A lone cysteine sits among the helical residues of this binding site, on a YchJ-like middle NTF2-like domain-containing protein from Myxococcota. The binder is a helical miniprotein of 92 residues. All structures and binding effects here are computed, and only experiments could confirm them.

Target: MMRSRYCAYALGLVDYILDTTHPDNAEARPDRAAWAREVAAFSQATRFVGLEVRSSAVHEAEGWGEVEFRARLLRDGEDLSFAERSRFERAGDDSRWVYHSGEMLPD

Starting binder: SRKEQARKLVPLLQILATMFRLKAEGKGAGRFKVLLGQAKAIHAAIKISEQVRRVAQFMIDTAQDPTVSASDFADLEEVAKQFIPRVRRENS

Co-folded model of the target and the binder:
Amino acid sequence: MMRSRYCAYALGLVDYILDTTHPDNAEARPDRAAWAREVAAFSQATRFVGLEVRSSAVHEAEGWGEVEFRARLLRDGEDLSFAERSRFERAGDDSRWVYHSGEMLPD
Amino acid sequence: SRKEQARKLVPLLQILATMFRLKAEGKGAGRFKVLLGQAKAIHAAIKISEQVRRVAQFMIDTAQDPTVSASDFADLEEVAKQFIPRVRRENS
């Protein structure tokens, strides 16, 4: 879920990010190549300093879950760290968990 | 480059993928301990950038985190395994 996507961003595994993003997510693009370039640019420009998962909850029968985390990120020395409550859903028939949306939290 | 540094991670990621699979399956505690020692040794010995080293350290720490679910370990195994074939194809 969140931990694997953090590693994928840090390792530049762009297709993993695209394949694990719900199509209704605001960052999803119909042009996959353009979307891949945006994700790659973010991954390349960002230094991934750490991830703290604060809590998680899975509602298996309903097919969704939440994760609260803090990501420590730097870009050109600027602190871009943030906290978020992320929603994950199962997408498609017998499909994997995918990132649906996030709500920014106070640090 | 990040790509060149990532190639040095392949042996470590192979070990981590197995460690994540064992944790996802809830099996092989003895084998996990042996692999953990090997992963730590390789991580300490390889010459990589600080950024790449932090990602590798996060994966090692996560493998030992009792709060991580079996589903999360399965996802982490997939990430490690996807990285390995990608690097090898680019080197061919």

Each round makes substitutions in the binder and compares the result with the best design so far.

## Round 1: position 51

Problem: Gln51, in the binder's third helix, rests against the target's Arg47. What does lysine do in its place?

Solution: Predicted binding is about the same, and the starting design stays. Lys51 hydrogen-bonds to the target backbone at Ser43 and Thr46, perhaps only making up for the lost packing.

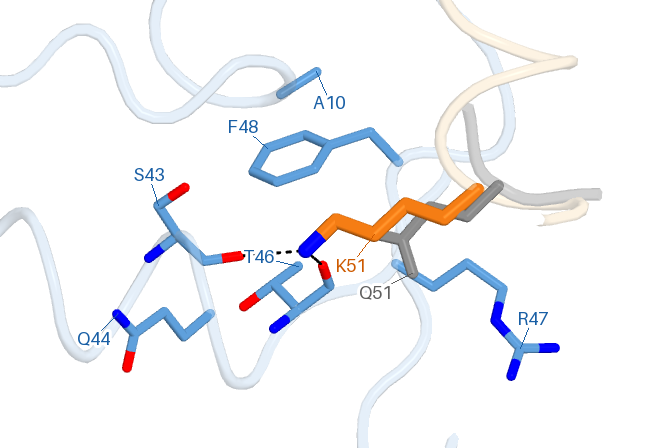
Lysine in place of Gln51 near the target's Ser43, Thr46 and Arg47, with the old side chain gray, the new one orange and target residues blue. Dashes in these pictures mark polar contacts in a single prediction; the description keeps to bonds found in a majority of the models.

## Round 2: positions 2 and 75

Problem: The binder's Arg2 (first helix) and Asp75 (fourth helix) hydrogen-bond to the target backbone at Ser43 and Met1, respectively. What if methionine replaces Arg2 and serine replaces Asp75?

Solution: The variant ranks about level and is not kept. Both new residues only graze the target, but the binder's Gln51 gains backbone hydrogen bonds to Ala10 and Phe48, which may compensate.

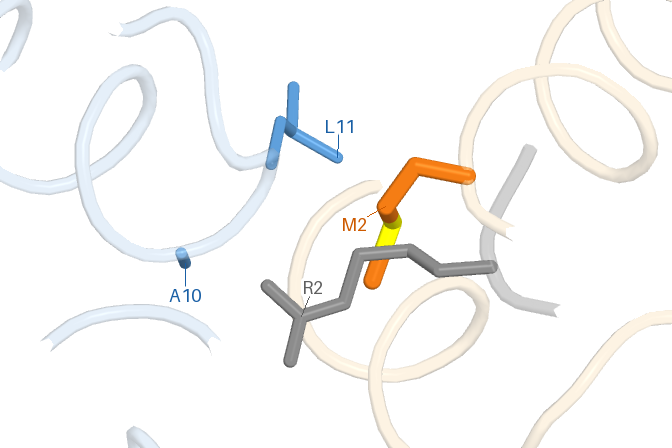
Methionine in place of Arg2 near the target's Ala10 and Leu11, with the old binder laid onto the new pose.

## Round 3: positions 71 and 76

Problem: In the fourth helix, Ser71 brushes the target's Trp97, and Leu76 lies against its Arg3 and Ser4. How do asparagine in place of Ser71 and phenylalanine in place of Leu76 fare?

Solution: Predicted affinity falls. Asn71 stays peripheral and Phe76 reaches the target's Cys7, while the binder's Glu78 loses Tyr16 and Arg96. The ring may displace the helix, though neither substitution is tested alone.

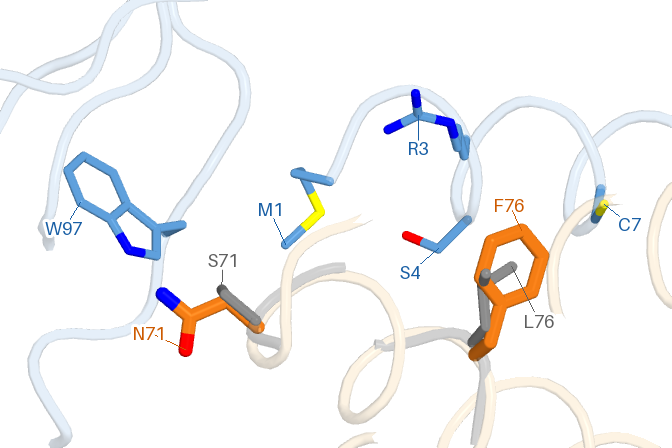
Phenylalanine in place of Leu76 and asparagine in place of Ser71, with the target's Arg3, Cys7 and Trp97.

## Round 4: position 72

Problem: Asp72, in the fourth helix, forms a salt bridge with the target's Arg3. What follows from arginine in its place?

Solution: The variant is a far poorer predicted binder. It has no reliable pose from which to read contacts, but turning attraction into repulsion is the likely cause.

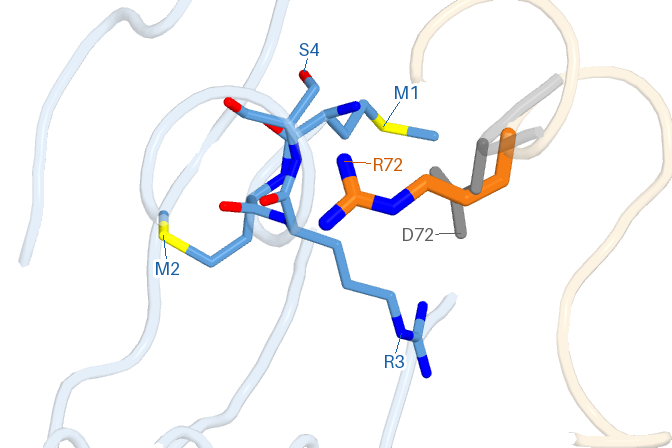
Arginine in place of Asp72 near the target's Arg3, with the variant laid onto the earlier design's pose.

## Round 5: positions 52 and 82

Problem: Val52, in the third helix, makes no lasting target contact, and Gln82, in the fourth, leans on the target's Tyr16. What about threonine in place of Val52 and arginine in place of Gln82?

Solution: Predicted binding is stronger, and both substitutions carry forward. Thr52 makes no lasting contact either. Arg82 keeps Tyr16 and forms a salt bridge with the target's Asp19, despite lying near its positive Arg96, which now pairs with the binder's Asp75. These charge pairs plausibly help, but the two substitutions cannot be separated.

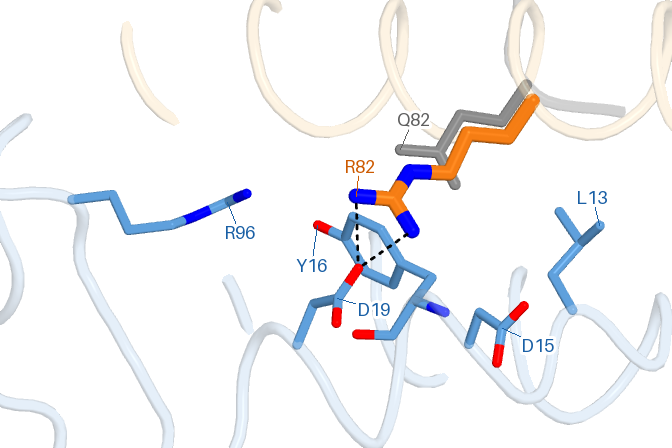
Arginine in place of Gln82, with the target's Tyr16, Asp19 and Arg96.

## Round 6: positions 54 and 55

Problem: In the third helix, Arg54 skims the target's Phe48 and Val49, and Val55 touches its Ala10 and Leu11. What happens with tyrosine in place of Arg54 and alanine in place of Val55?

Solution: Predicted affinity hardly moves, so neither is kept. Tyr54 settles against Val49 and Ala55 retains only Leu11, so a gain may cancel a loss.

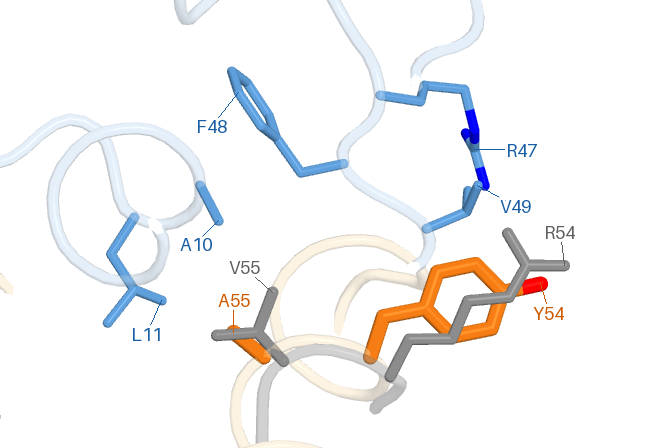
Tyrosine in place of Arg54 and alanine in place of Val55, with the target's Ala10, Leu11 and Val49.

## Round 7: positions 2 and 58

Problem: The binder's Arg2 now just brushes the target's Gln44, while Phe58, in the third helix, covers its Arg3, Tyr6, Cys7 and Leu51. How do phenylalanine in place of Arg2 and leucine in place of Phe58 compare?

Solution: The pair is predicted to bind worse. Phe2 only grazes the target's Leu11, and Leu58 loses Arg3 and Cys7. The smaller side chain probably covers this patch less well, although position 2 may contribute.

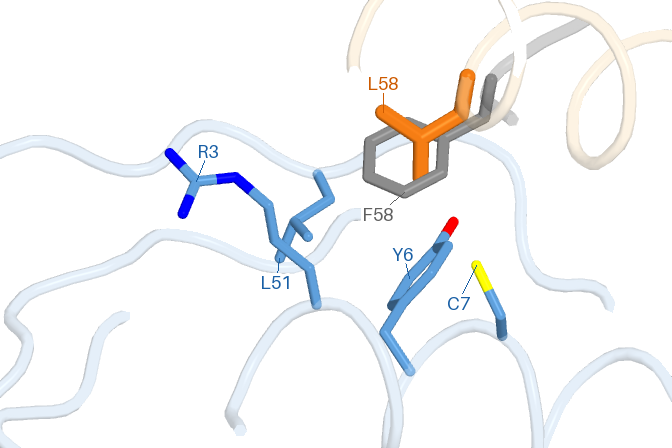
Leucine in place of Phe58, with the target's Arg3, Tyr6, Cys7 and Leu51.

## Round 8: position 79

Problem: Val79, in the fourth helix, meets the target's Ser4, Ala8 and Tyr16. What does tryptophan do here?

Solution: Predicted affinity falls sharply. Trp79 spreads onto the target's Cys7, Leu11 and Leu13, but the binder's Asp75 loses Arg96 and its Glu78 loses Tyr16. The bulky ring probably pushes its neighbors off their partners.

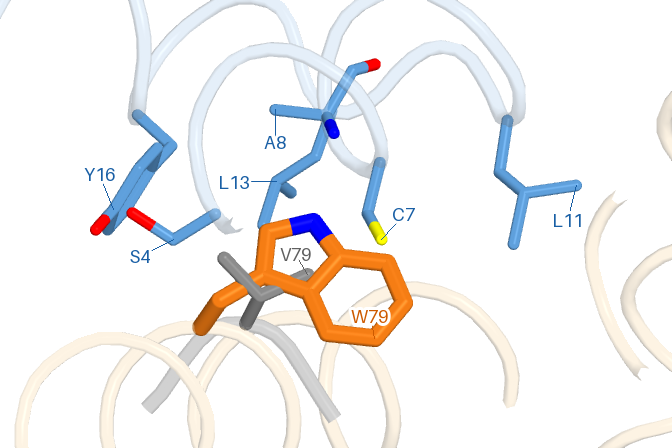
Tryptophan in place of Val79, with the target's Cys7, Ala8, Leu11, Leu13 and Tyr16.

## Round 9: positions 72 and 76

Problem: The binder's Asp72 holds the target's Arg3 and Met1 backbone, and Leu76 touches Ser4. What comes of glutamate in place of Asp72 and tyrosine in place of Leu76?

Solution: Predicted binding is much weaker. Glu72 keeps the salt bridge but loses Met1, while Tyr76 hydrogen-bonds to the Arg3 backbone and reaches Cys7. Either larger side chain could strain the fit.

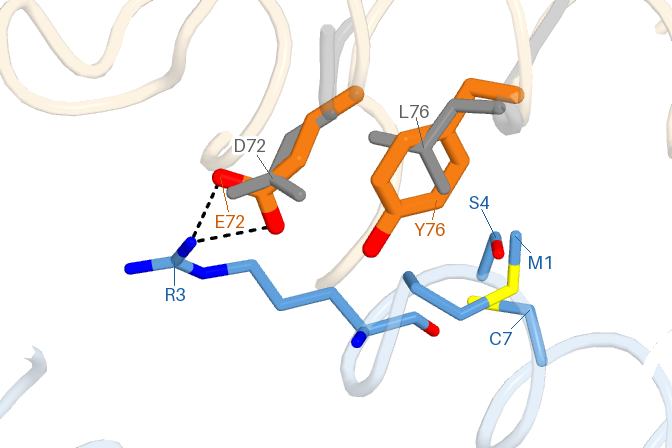
Glutamate in place of Asp72 and tyrosine in place of Leu76, with the target's Met1, Arg3, Ser4 and Cys7.

## Round 10: position 51

Problem: The binder's Gln51 still rests on the target's Arg47. How does arginine fare in its place?

Solution: This is a better predicted binder and becomes the best design so far. Arg51 hydrogen-bonds to the target backbone at Ala10, Ser43 and Thr46, and also lies against Ala10. Its broad guanidinium group can apparently span backbone oxygens that lysine's single amine does not reach together.

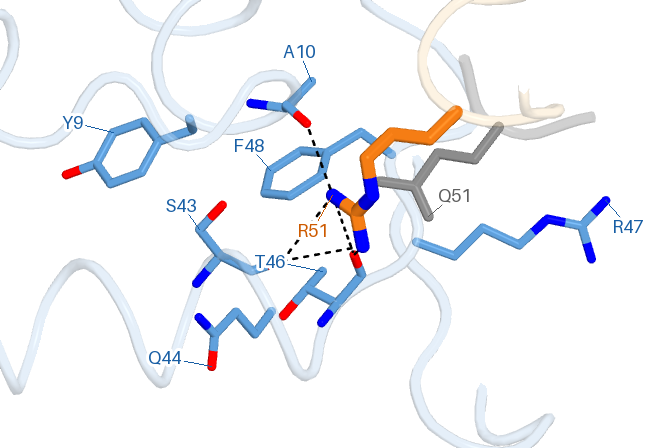
Arginine in place of Gln51, with the target's Ala10, Ser43 and Thr46.

## Round 11: positions 75 and 86

Problem: In the fourth helix, Asp75 pairs with the target's Arg96, and Arg86 touches and hydrogen-bonds to its Gly12. What if tyrosine replaces Asp75 and glutamine replaces Arg86?

Solution: The ranking is essentially unchanged, and neither carries forward. Tyr75 lies against the target's Met1, Arg96 and Trp97 and bonds to the Trp97 backbone, while Gln86 bonds to the Leu11 backbone. The new contacts seem to balance the old.

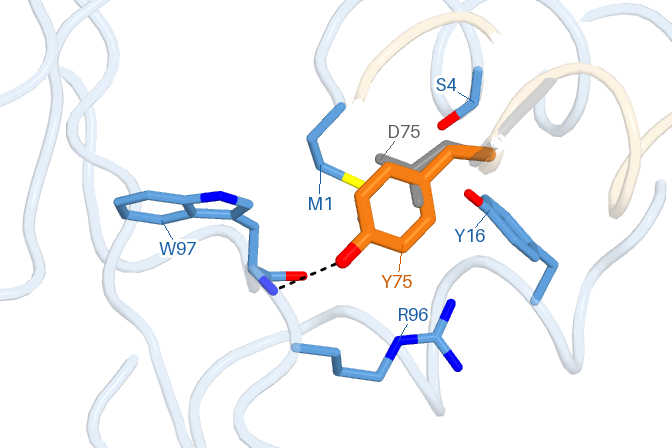
Tyrosine in place of Asp75, with the target's Met1, Arg96 and Trp97.

## Round 12: positions 51 and 52

Problem: The binder's Arg51 grips the target backbone at Ala10, Ser43 and Thr46, and Thr52 grazes Leu11. What about phenylalanine in place of Arg51 and glutamine in place of Thr52?

Solution: The variant ranks worse. Phe51 lies on the target's Arg47 and Val49, Gln52 finds no lasting partner, and the binder's Glu50 loses its salt bridge to Arg47. The ring's inability to donate hydrogen bonds is a likely factor.

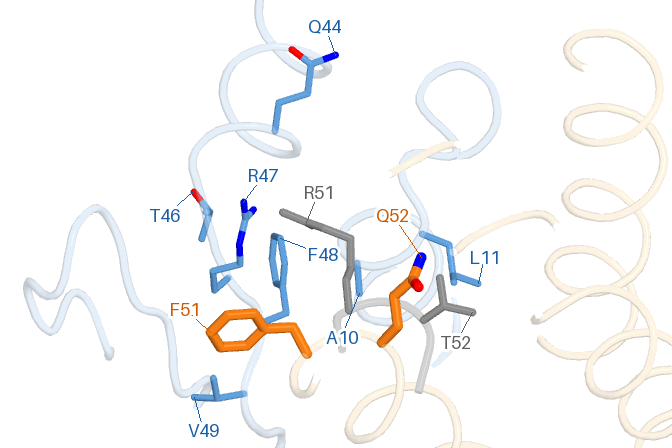
Phenylalanine in place of Arg51 and glutamine in place of Thr52, with the target's Ala10, Thr46, Arg47 and Val49.

## Round 13: position 68

Problem: Val68, in a binder loop, presses against the target's Arg3. What does glutamate do there?

Solution: It is predicted to bind far worse. Glu68 and the binder's Asp65 form salt bridges with Arg3, but the binder's Asp72 and Leu76 lose hold of it. The added charge seems to draw Arg3 out of a more favorable arrangement.

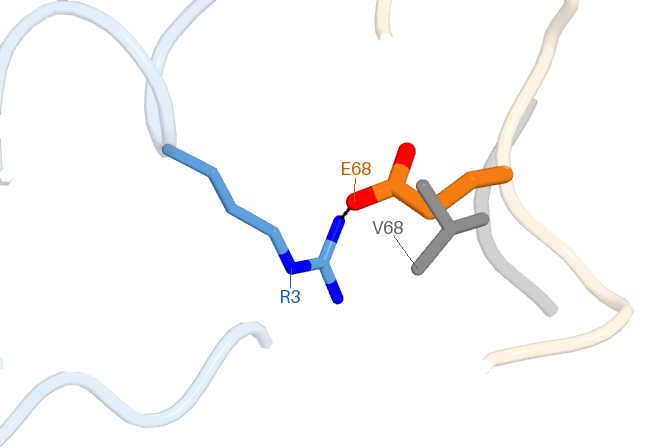
Glutamate in place of Val68, with the target's Arg3.

## Round 14: position 82

Problem: The binder's Arg82 lies on the target's Tyr16 and pairs with Asp19. What happens with phenylalanine in its place?

Solution: Predicted affinity drops steeply. Phe82 touches the target's Leu13, Asp15 and Tyr16, but the Asp19 salt bridge goes, as does the one from the binder's Asp75 to Arg96. Nonpolar contact appears a poor trade on this acidic edge.

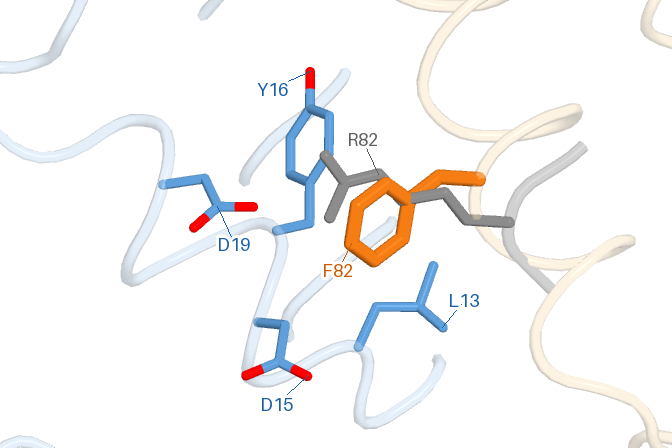
Phenylalanine in place of Arg82, with the target's Leu13, Asp15, Tyr16 and Asp19.

## Round 15: position 82

Problem: With Arg82 still engaging the target's Tyr16 and Asp19, how does tryptophan compare?

Solution: Predicted binding is weaker. Trp82 rests on the target's Asp15 and Tyr16, and the same salt bridges vanish, again suggesting that charge matters here. The contacts do not clearly explain why it costs less than phenylalanine.

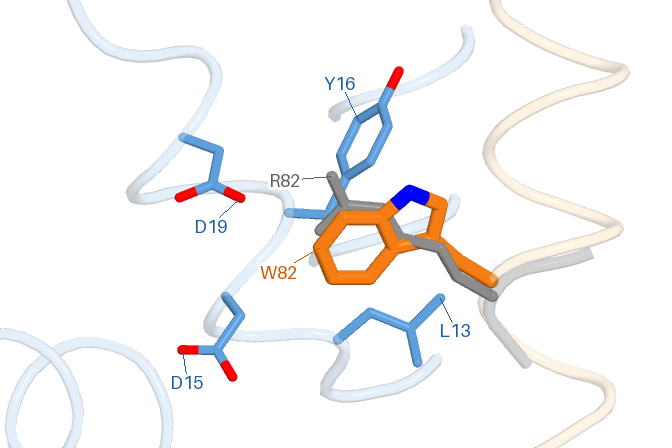
Tryptophan in place of Arg82, with the target's Asp15, Tyr16 and Asp19.

## Round 16: positions 72 and 76

Problem: The binder's Asp72 engages the target's Met1 and Arg3, and Leu76 lies against Arg3 and Ser4. What follows from serine in place of Asp72 and phenylalanine in place of Leu76?

Solution: The design ranks far worse. Ser72 merely brushes Met1, and Phe76 again reaches Cys7. Both the missing salt bridge and the ring's bulk may be responsible.

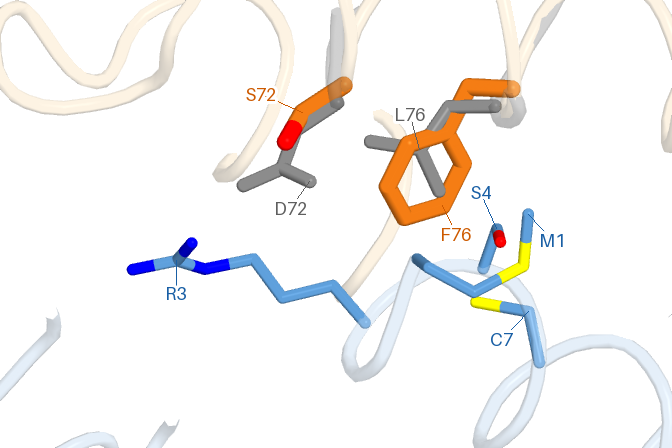
Serine in place of Asp72 and phenylalanine in place of Leu76, with the target's Met1, Arg3, Ser4 and Cys7.

## What the target wants

The best design overall comes from round 10 and carries Arg51, Thr52 and Arg82. It is predicted to bind far better than the start, with a confidently modelled interface.

Final binder: SRKEQARKLVPLLQILATMFRLKAEGKGAGRFKVLLGQAKAIHAAIKISERTRRVAQFMIDTAQDPTVSASDFADLEEVAKRFIPRVRRENS

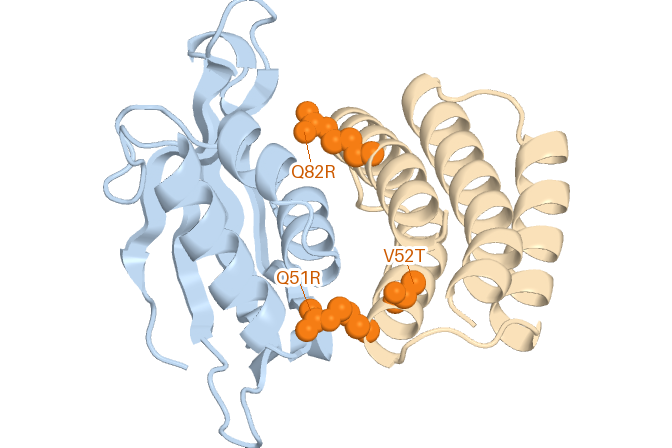
The final complex, with the target pale blue, the binder pale orange and side chains that differ from the start as orange spheres.

The predictions favor a nonpolar center, where the binder's Val55, Phe58, Met59, Leu76, Val79 and Phe83 cover the target's surface around Cys7 and Leu11. They favor matched polar partners around it: arginine at binder position 51 for the backbone of Ala10, Ser43 and Thr46, arginine at 82 for Tyr16 and Asp19, and aspartate at 72 for Arg3, with nonpolar Val68 alongside. Binder positions 54, 55, 75 and 86 appear more tolerant, at least in the pairs tried.

They disfavor positive charge at binder position 72, negative charge at 68, tryptophan at 79 and aromatic rings at 82. Rings at 51 or 76 and leucine at 58 also look unfavorable, though each comes with a second substitution. Against this target, the predictions reward added contacts mainly when the key existing ones survive.